User: The target is an NAD dependent epimerase/dehydratase family protein from Sphingobacteriaceae.

Target sequence: MPYRVILVGASGLIGSNLLSELIRSEAISEILLVLRRSTGISNPKVKELILNFDELNTYSSEIQGDIIYSCLGTTKSETPDPALYRKIDLEYPLNLAKFGLQNGVSQFHIISSLGADAESSNSYLKLKGELEQELKKLNIPSLHIYQPSFLIGERKENRLADKIMKPISSLIDPLLIGPLKKYRSIKAADVAKVMLNQSIKDLKGTFIYPSIQIQELA

Starting nanobody, numbered sequentially along the chain: QVQLQESGGGLVQPGGSLTLSCAASGYSISEYDMGWFRQAPGKENEGVAAIFLVGDVITYADSVKGRFTISRDNAKDTVYLRMNSLKPEDTAIYYCASFDNDENYYHGLAYWGQGTQVTVSS

Modelled complex:
Amino acid sequence: MPYRVILVGASGLIGSNLLSELIRSEAISEILLVLRRSTGISNPKVKELILNFDELNTYSSEIQGDIIYSCLGTTKSETPDPALYRKIDLEYPLNLAKFGLQNGVSQFHIISSLGADAESSNSYLKLKGELEQELKKLNIPSLHIYQPSFLIGERKENRLADKIMKPISSLIDPLLIGPLKKYRSIKAADVAKVMLNQSIKDLKGTFIYPSIQIQELA
Amino acid sequence: QVQLQESGGGLVQPGGSLTLSCAASGYSISEYDMGWFRQAPGKENEGVAAIFLVGDVITYADSVKGRFTISRDNAKDTVYLRMNSLKPEDTAIYYCASFDNDENYYHGLAYWGQGTQVTVSS
């Protein structure tokens, strides 16, 4: 039976790859994009719900389907305000999961990070660890937490880009040998592929996928 | 405005020592992975050393292991590369960079410094 799915963060690196996978998959009948602005996409599977995420509760009855994929995230350079950063990376995904669960959503897929730990001294890893802990409390029938390392994709380079000939991952990954290989970069497209593939297996329980396991499953 | 500025390069004799500094402004380095990279004349850019947030992992290229030490001072927002037992093969422009992997909305973030020249010659 084809799934009705909900995707947030469709404009991001992982989210855009996942949207392409969802559109092509015969396992997916309907895609609800929850967005702040329209993408302009014209596809029979795709519907848009345009909203302000601070007002998500007023749209709670519209968060309906079988599976939610949350690819929401930001960077400190784009979102320097810590309170807004916390909303985007933690509060909005958590609220989406709560409303989806109330409406019968049975699977929730979330992008975390390798090294996520609610006790971390690093604010980013602490926030991702806290998100994981809060999601586990919700008794979601099928919870999938993906912990990628460095994502491969287009990166914005500074004014000296003509002196830097290679992506930063191609400079870093050769340093990561032996037991450090688990920290090597991972393609955003591979993360997206694994998210789809794991969702159609209809697994029950809580599953945590460190970066190396995502690579093995891709 | 985020900036990285390297300093401490120069001319040194083989066997000598230099310490490079990379000062960050406009952000806290404690929130980023940090690395040193270099480009020798006629060669491609290569990684030299890195400090990762995950597990506080420090790693080095084989060619500098045991001679170079990367460190950071979060209070000063500065990363260092202490270079001992320098060889002519270490001659290069050395670059500092910061990067992270939280880029679901954007195509990655890497800030690069302008570079500092290290020349090892008698």

Expert: All structures and outcomes here are computed predictions, plausible but unverified by measurement.

User: In the first trial, where does L109D stand relative to the starting nanobody in binding the target?

Expert: Ahead, by prediction, so it becomes the running best. In CDR3, L109 has no stable partner, and D109 only grazes target K156, while binder A110 gains packing against target I168. An acid may suit the nearby lysine better than an unpartnered leucine does.

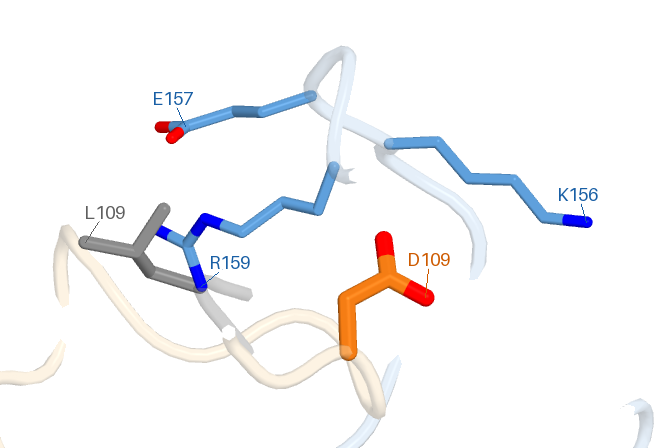
L109D near target K156, E157 and R159, with the old binder overlaid on the new pose, the old side chain gray, the new orange and target residues blue. Only one of the repeated predictions is pictured each time, with dashes for its possible hydrogen bonds; a bond that most other predictions lack is treated as absent in the text.

User: Is the interaction likely to be reinforced by F99W?

Expert: Yes, likely reinforced, and the swap is kept. In CDR3, F99 rests against target I168 and I172. W99 keeps both and adds target F150, suggesting that the larger ring covers this hydrophobic patch better. Binder E31 also gains a hydrogen bond to target N122.

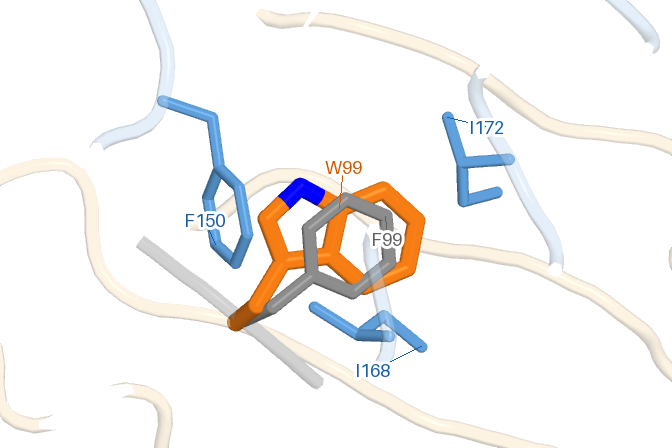
F99W with target F150, I168 and I172.

User: Is it correct that N101Y with D102S outperforms the running best?

Expert: No, predicted performance is on par, and neither is kept. In CDR3, Y101 trades asparagine's faint contacts for packing on target F150. S102 gives up aspartate's salt bridge to target K76 and hydrogen bond to target Y85. The contacts don't explain why those losses cost so little.

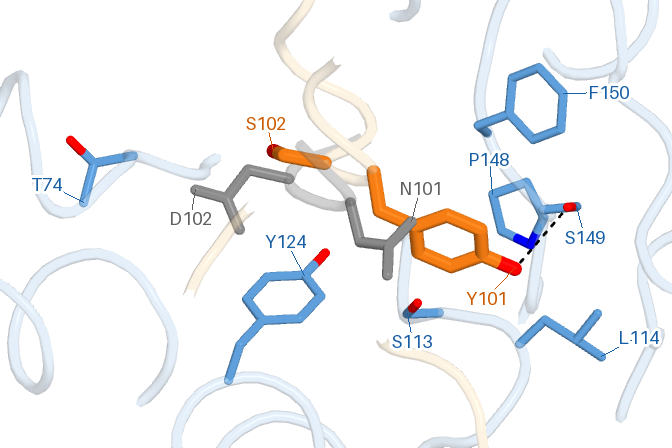
N101Y and D102S with target T74, Y124 and F150.

User: Assess whether N101Y alone damages binding.

Expert: It doesn't; modelled binding is stable, and the running best stays. N101 skims target S113 and Y124, whereas Y101 lies against Y124 and hydrogen-bonds to it through its own backbone. The closer contact brings no evident benefit in this design.

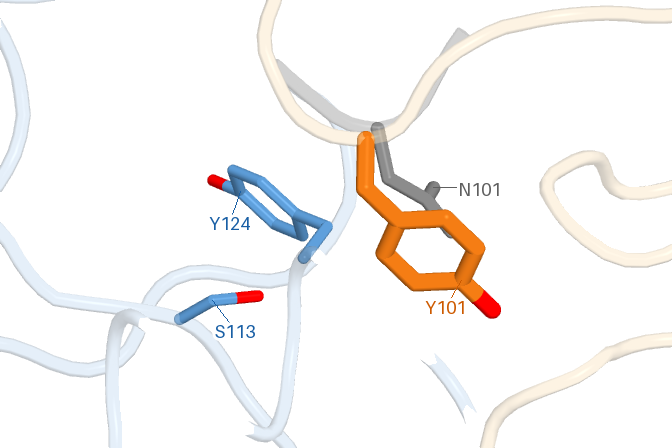
N101Y with target S113 and Y124.

User: Would the binder bind better or worse after E103S?

Expert: Neither, it is predicted to be similar, so E103 stays. Both residues at this CDR3 position hydrogen-bond to target Y124. The shorter serine loses packing on target S113 and L151 but bonds to the backbone of target S112, perhaps an even trade.

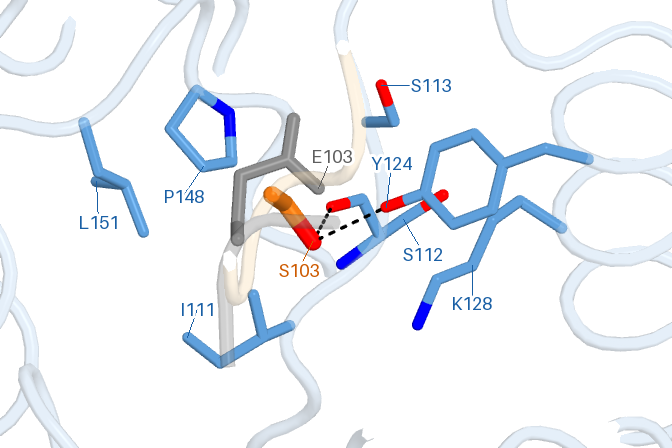
E103S with target S112, S113, Y124 and L151.

User: Where does Y105S stand relative to the running best?

Expert: Level in predicted binding, and it is set aside. In CDR3, Y105 only brushes target T75 and E78, and serine's contacts are similarly faint. The ring appears to contribute little.

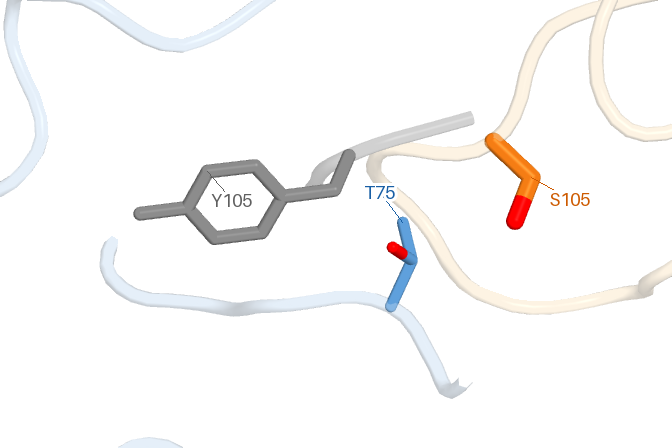
Y105S near target T75, with the old binder overlaid on the new pose.

User: Is T59Y likely to reinforce the interaction?

Expert: No, it is predicted to undermine it severely, so T59 stays. This CDR2 threonine hydrogen-bonds to the backbone of target L175 and nestles against target L175 and L176. The tyrosine variant cannot be placed reliably, so its contacts are unknown. A bulky ring may not fit where the small hydroxyl-bearing side chain sits.

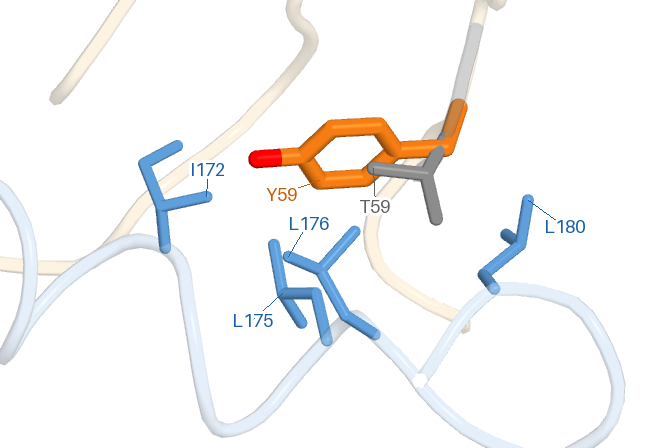
T59Y with target I172, L175, L176 and L180.

User: Is it fair to say that S30K outperforms the running best?

Expert: No, expected performance is on par, and S30 stays. Both residues at this CDR1 position hydrogen-bond to target N122 through their backbone, which probably makes the side chain unimportant.

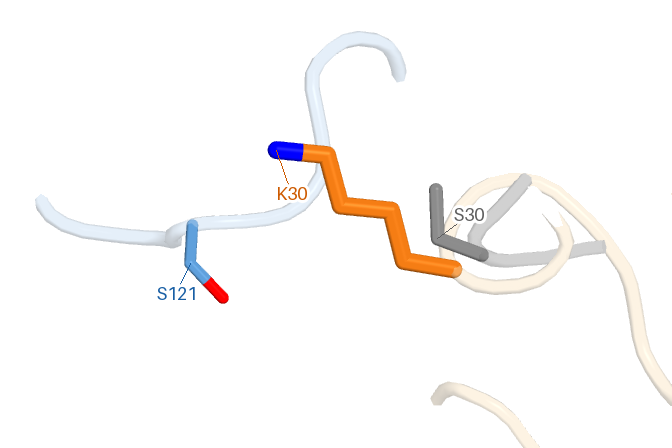
S30K near target S121.

User: Assess whether E31D, I58V and D102I together damage binding.

Expert: They don't; predicted binding holds steady, and none is kept. In CDR1, the shorter D31 still meets target K76 but loses hydrogen bonds to target N122 and S123. CDR2 position 58 grazes target L180 either way. I102 retains packing on target Y124 but cannot make aspartate's polar bonds to target K76 and Y85. The contacts leave this tolerance unexplained.

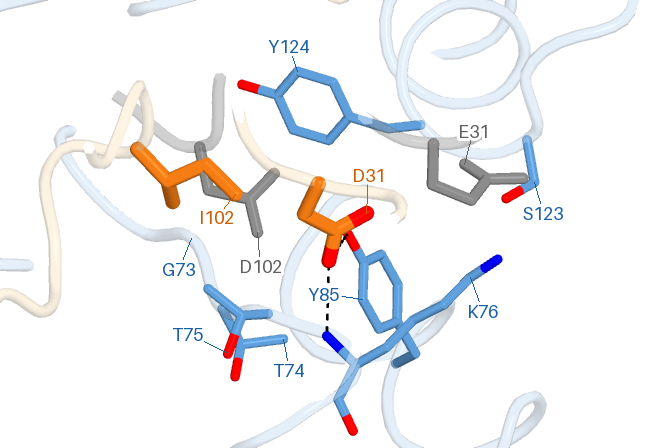
E31D and D102I with target K76, Y85, S123 and Y124.

User: Would binding be better or worse after E103S, Y105S and Y106R together?

Expert: Better, by prediction, and all three CDR3 swaps are kept. S103 loses glutamate's hydrogen bonds to target Y124 but bonds to the backbone of target S112. Position 105, previously almost unengaged, gains a backbone-to-backbone hydrogen bond with target L13. Position 106 leaves target F150 and L151 for target S11. Neither serine helps alone, so the gain may come from R106 or from the combination reseating the loop.

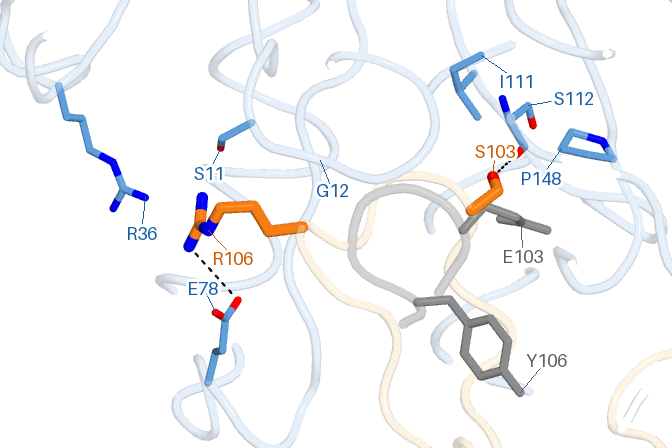
E103S and Y106R with target S11, E78, S112 and P148.

User: Where does the variant with L53R, V57P and N104D stand against the running best?

Expert: Behind in predicted binding, so all are dropped. In CDR2, position 53 remains marginal and position 57 still meets target Y183. In CDR3, N104 sits against target C71, L72, G73 and I111 and bonds to the L72 backbone, whereas D104 packs against target I14. Binder F52 and V54 also lose hydrophobic contacts. Aspartate lacks the amide's hydrogen-bond donor, which may matter, but no swap is isolated.

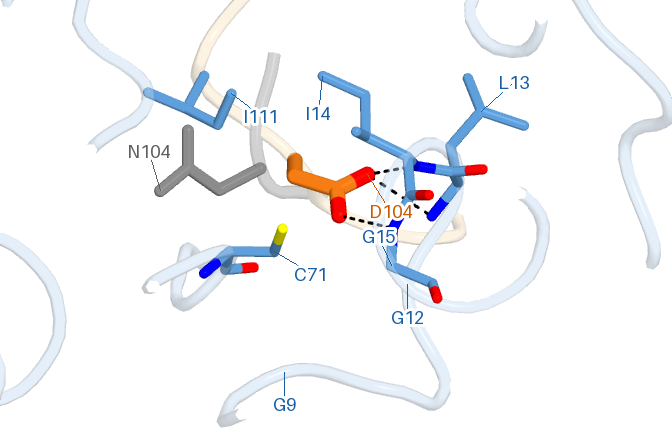
N104D with target I14, C71 and I111.

User: Is the interaction likely to be reinforced by G55D?

Expert: No, likely left as is, and the running best is unchanged. In CDR2, G55 has no lasting contact, while D55 hydrogen-bonds to target Y183. Binder V54, S103 and R106 lose some packing, possibly offsetting that bond.

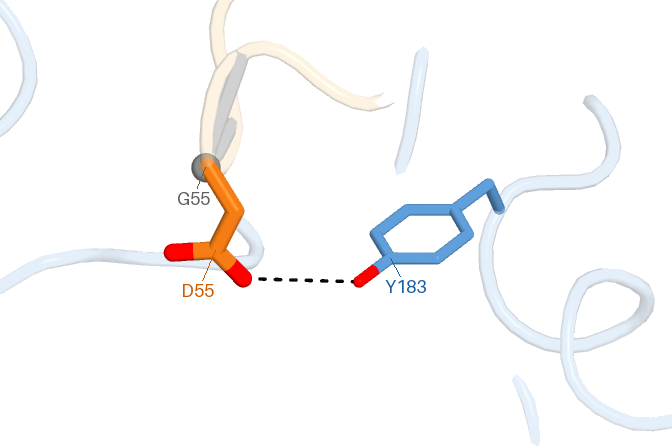
G55D beside target Y183.

User: Is it correct that G55D with H107G outperforms the running best?

Expert: Yes, it is predicted to, and both are carried forward. Here D55 finds no stable partner. In CDR3, H107 lies against target K156 and shares a backbone hydrogen bond with it, while G107 merely skims target L13, E154 and R155. Binder D109 gains a bond to the backbone of target S77. Since G55D alone is neutral, H107G seems to matter, alone or jointly, perhaps by letting the loop bend differently.

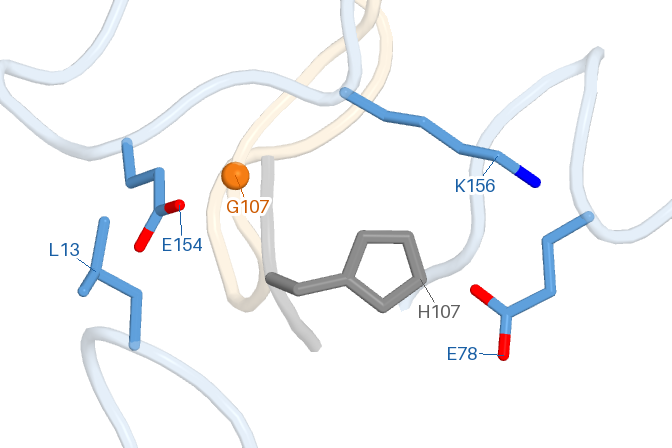
H107G with target L13, E78, E154 and K156.

User: Assess whether F52L, L53M and D109S together damage binding.

Expert: They don't; computed binding is stable, and none is adopted. In CDR2, L52 keeps contact with target L176 but trades target I172 for Y183, while M53 reaches target Y124, which leucine does not. S109 loses aspartate's hydrogen bonds to target S77. Gains and losses may cancel.

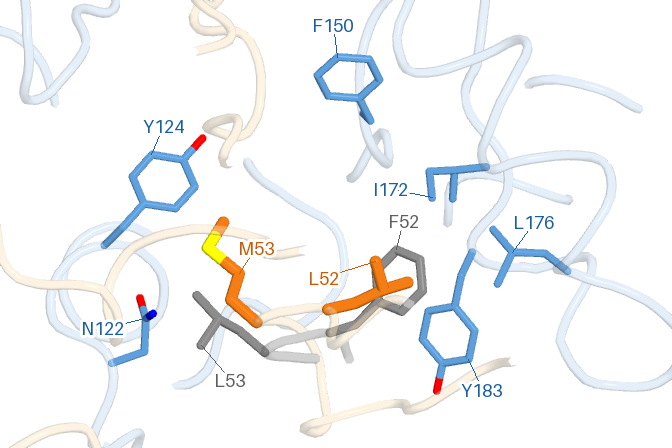
F52L and L53M with target Y124, I172, L176 and Y183.

User: Would the current running best bind better or worse after N101Y?

Expert: Better, the prediction says, and the swap is kept. Here N101 touches target F150 and makes a backbone hydrogen bond to target Y124. Y101 loses that bond but spreads across target Y124, S149 and F150, while binder N104 and D109 gain backbone bonds to target L13 and R155, respectively. The same swap is neutral in the earlier design, so the intervening changes probably position the ring to meet both aromatic neighbors.

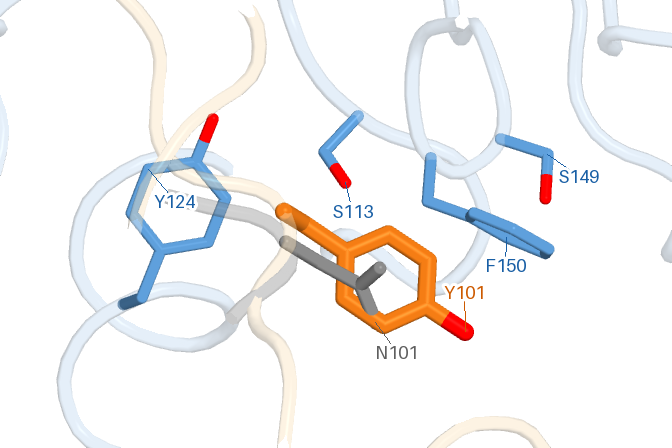
N101Y with target S113, Y124, S149 and F150.

User: Where does D55T stand relative to the running best?

Expert: Far behind in predicted binding, so D55 stays. Threonine still touches target Y183 but loses aspartate's hydrogen bond to it. Binder V54 also leaves target L114 and G115, and binder S30 loses its bond to target N122. Because glycine matches aspartate earlier, the missing Y183 bond may not be the whole explanation; threonine's branching may distort this part of CDR2.

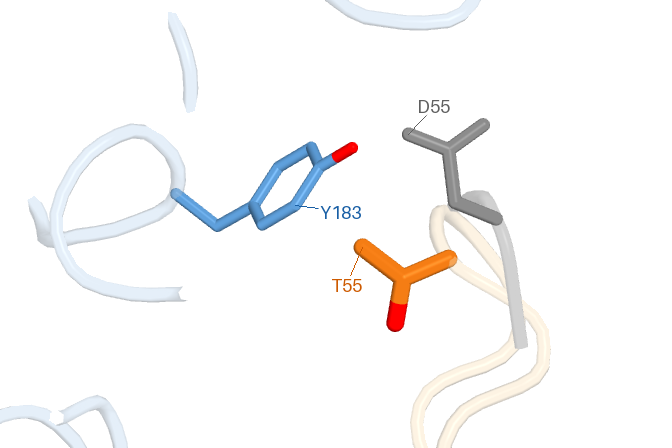
D55T beside target Y183.

User: Are S103R and D109N together likely to reinforce the interaction?

Expert: No, they are expected to undermine it, and both are dropped. S103 shares a backbone hydrogen bond with target T74, whereas R103 bonds to the backbones of target P148 and S149. N109 loses aspartate's bonds to target S77 and R155, and binder D100 loses its salt bridge to target R155. The new bonds apparently fail to repay those losses, though neither swap can be blamed alone.

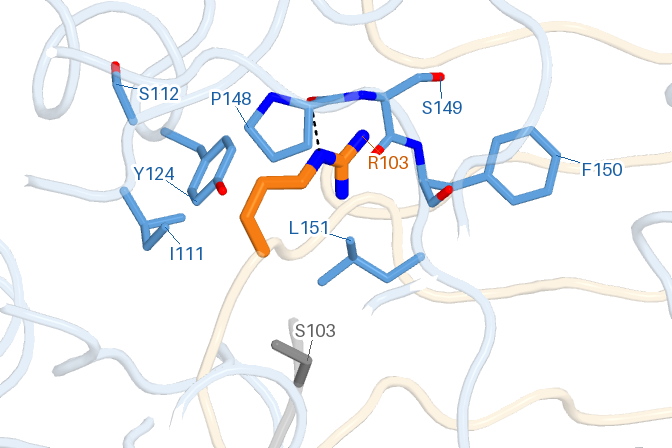
S103R with target P148, S149 and L151, with the old binder overlaid on the new pose.

User: Is it correct that I58P, Y101R and G107Y together outperform the running best?

Expert: No, the variant is predicted to underperform by a wide margin, and none is kept. Position 58 still only grazes target L180. R101 keeps target F150 and bonds to target S113 and L114, but loses tyrosine's packing on target Y124 and S149. Position 107 shifts its backbone bond from target E154 to K156, and binder D100 loses its salt bridge to target R155. Losing the ring, stiffening CDR2 with proline or replacing the flexible glycine could each contribute.

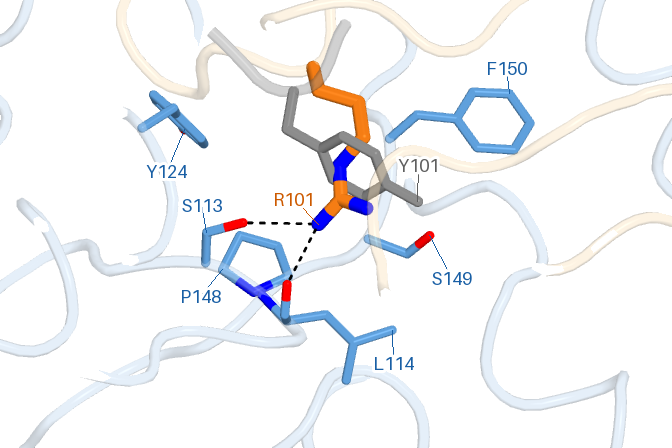
Y101R with target S113, L114, Y124, S149 and F150.

User: Which design is best overall?

Expert: The one carrying G55D, F99W, N101Y, E103S, Y105S, Y106R, H107G and L109D. It is predicted to bind far better than the start, with a confidently modelled interface.

Final sequence: QVQLQESGGGLVQPGGSLTLSCAASGYSISEYDMGWFRQAPGKENEGVAAIFLVDDVITYADSVKGRFTISRDNAKDTVYLRMNSLKPEDTAIYYCASWDYDSNSRGGDAYWGQGTQVTVSS

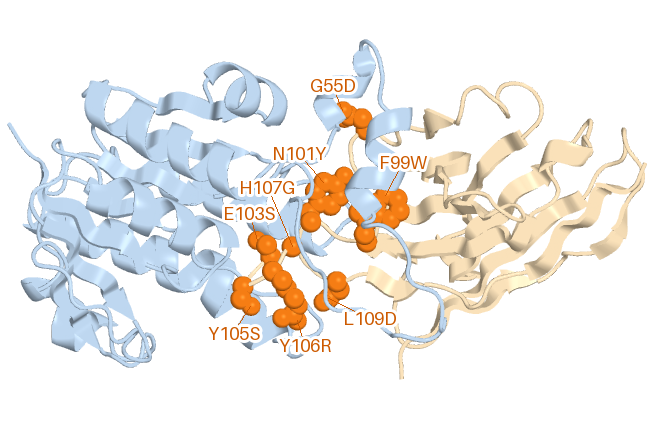
The final complex, with the target pale blue, the binder pale orange and side chains that differ from the start as orange spheres.

User: What does this target want from a binder?

Expert: The predictions favor large aromatics in CDR3: W99 against target F150, I168 and I172 and, given a suitable surrounding loop, Y101 against target Y124 and F150. Binder F37, F52, V54, V57 and W112 extend the hydrophobic cover, notably over target L171, I172, L176 and Y183.

They also favor small residues at binder positions 103, 105 and 107 alongside R106, although that support comes from combined swaps. This loop makes backbone hydrogen bonds to target L13, T74, E154 and K156. Acids supply other polar links: binder D100 to target R155, D109 to target S77, and D55 to target Y183. Binder positions 30, 31 and 102 tolerate the swaps tried.

The predictions argue most clearly against replacing binder T59 with bulky tyrosine or D55 with branched threonine. They also disfavor combinations that pull binder F52 and V54 off their hydrophobic partners or separate binder D100 from target R155.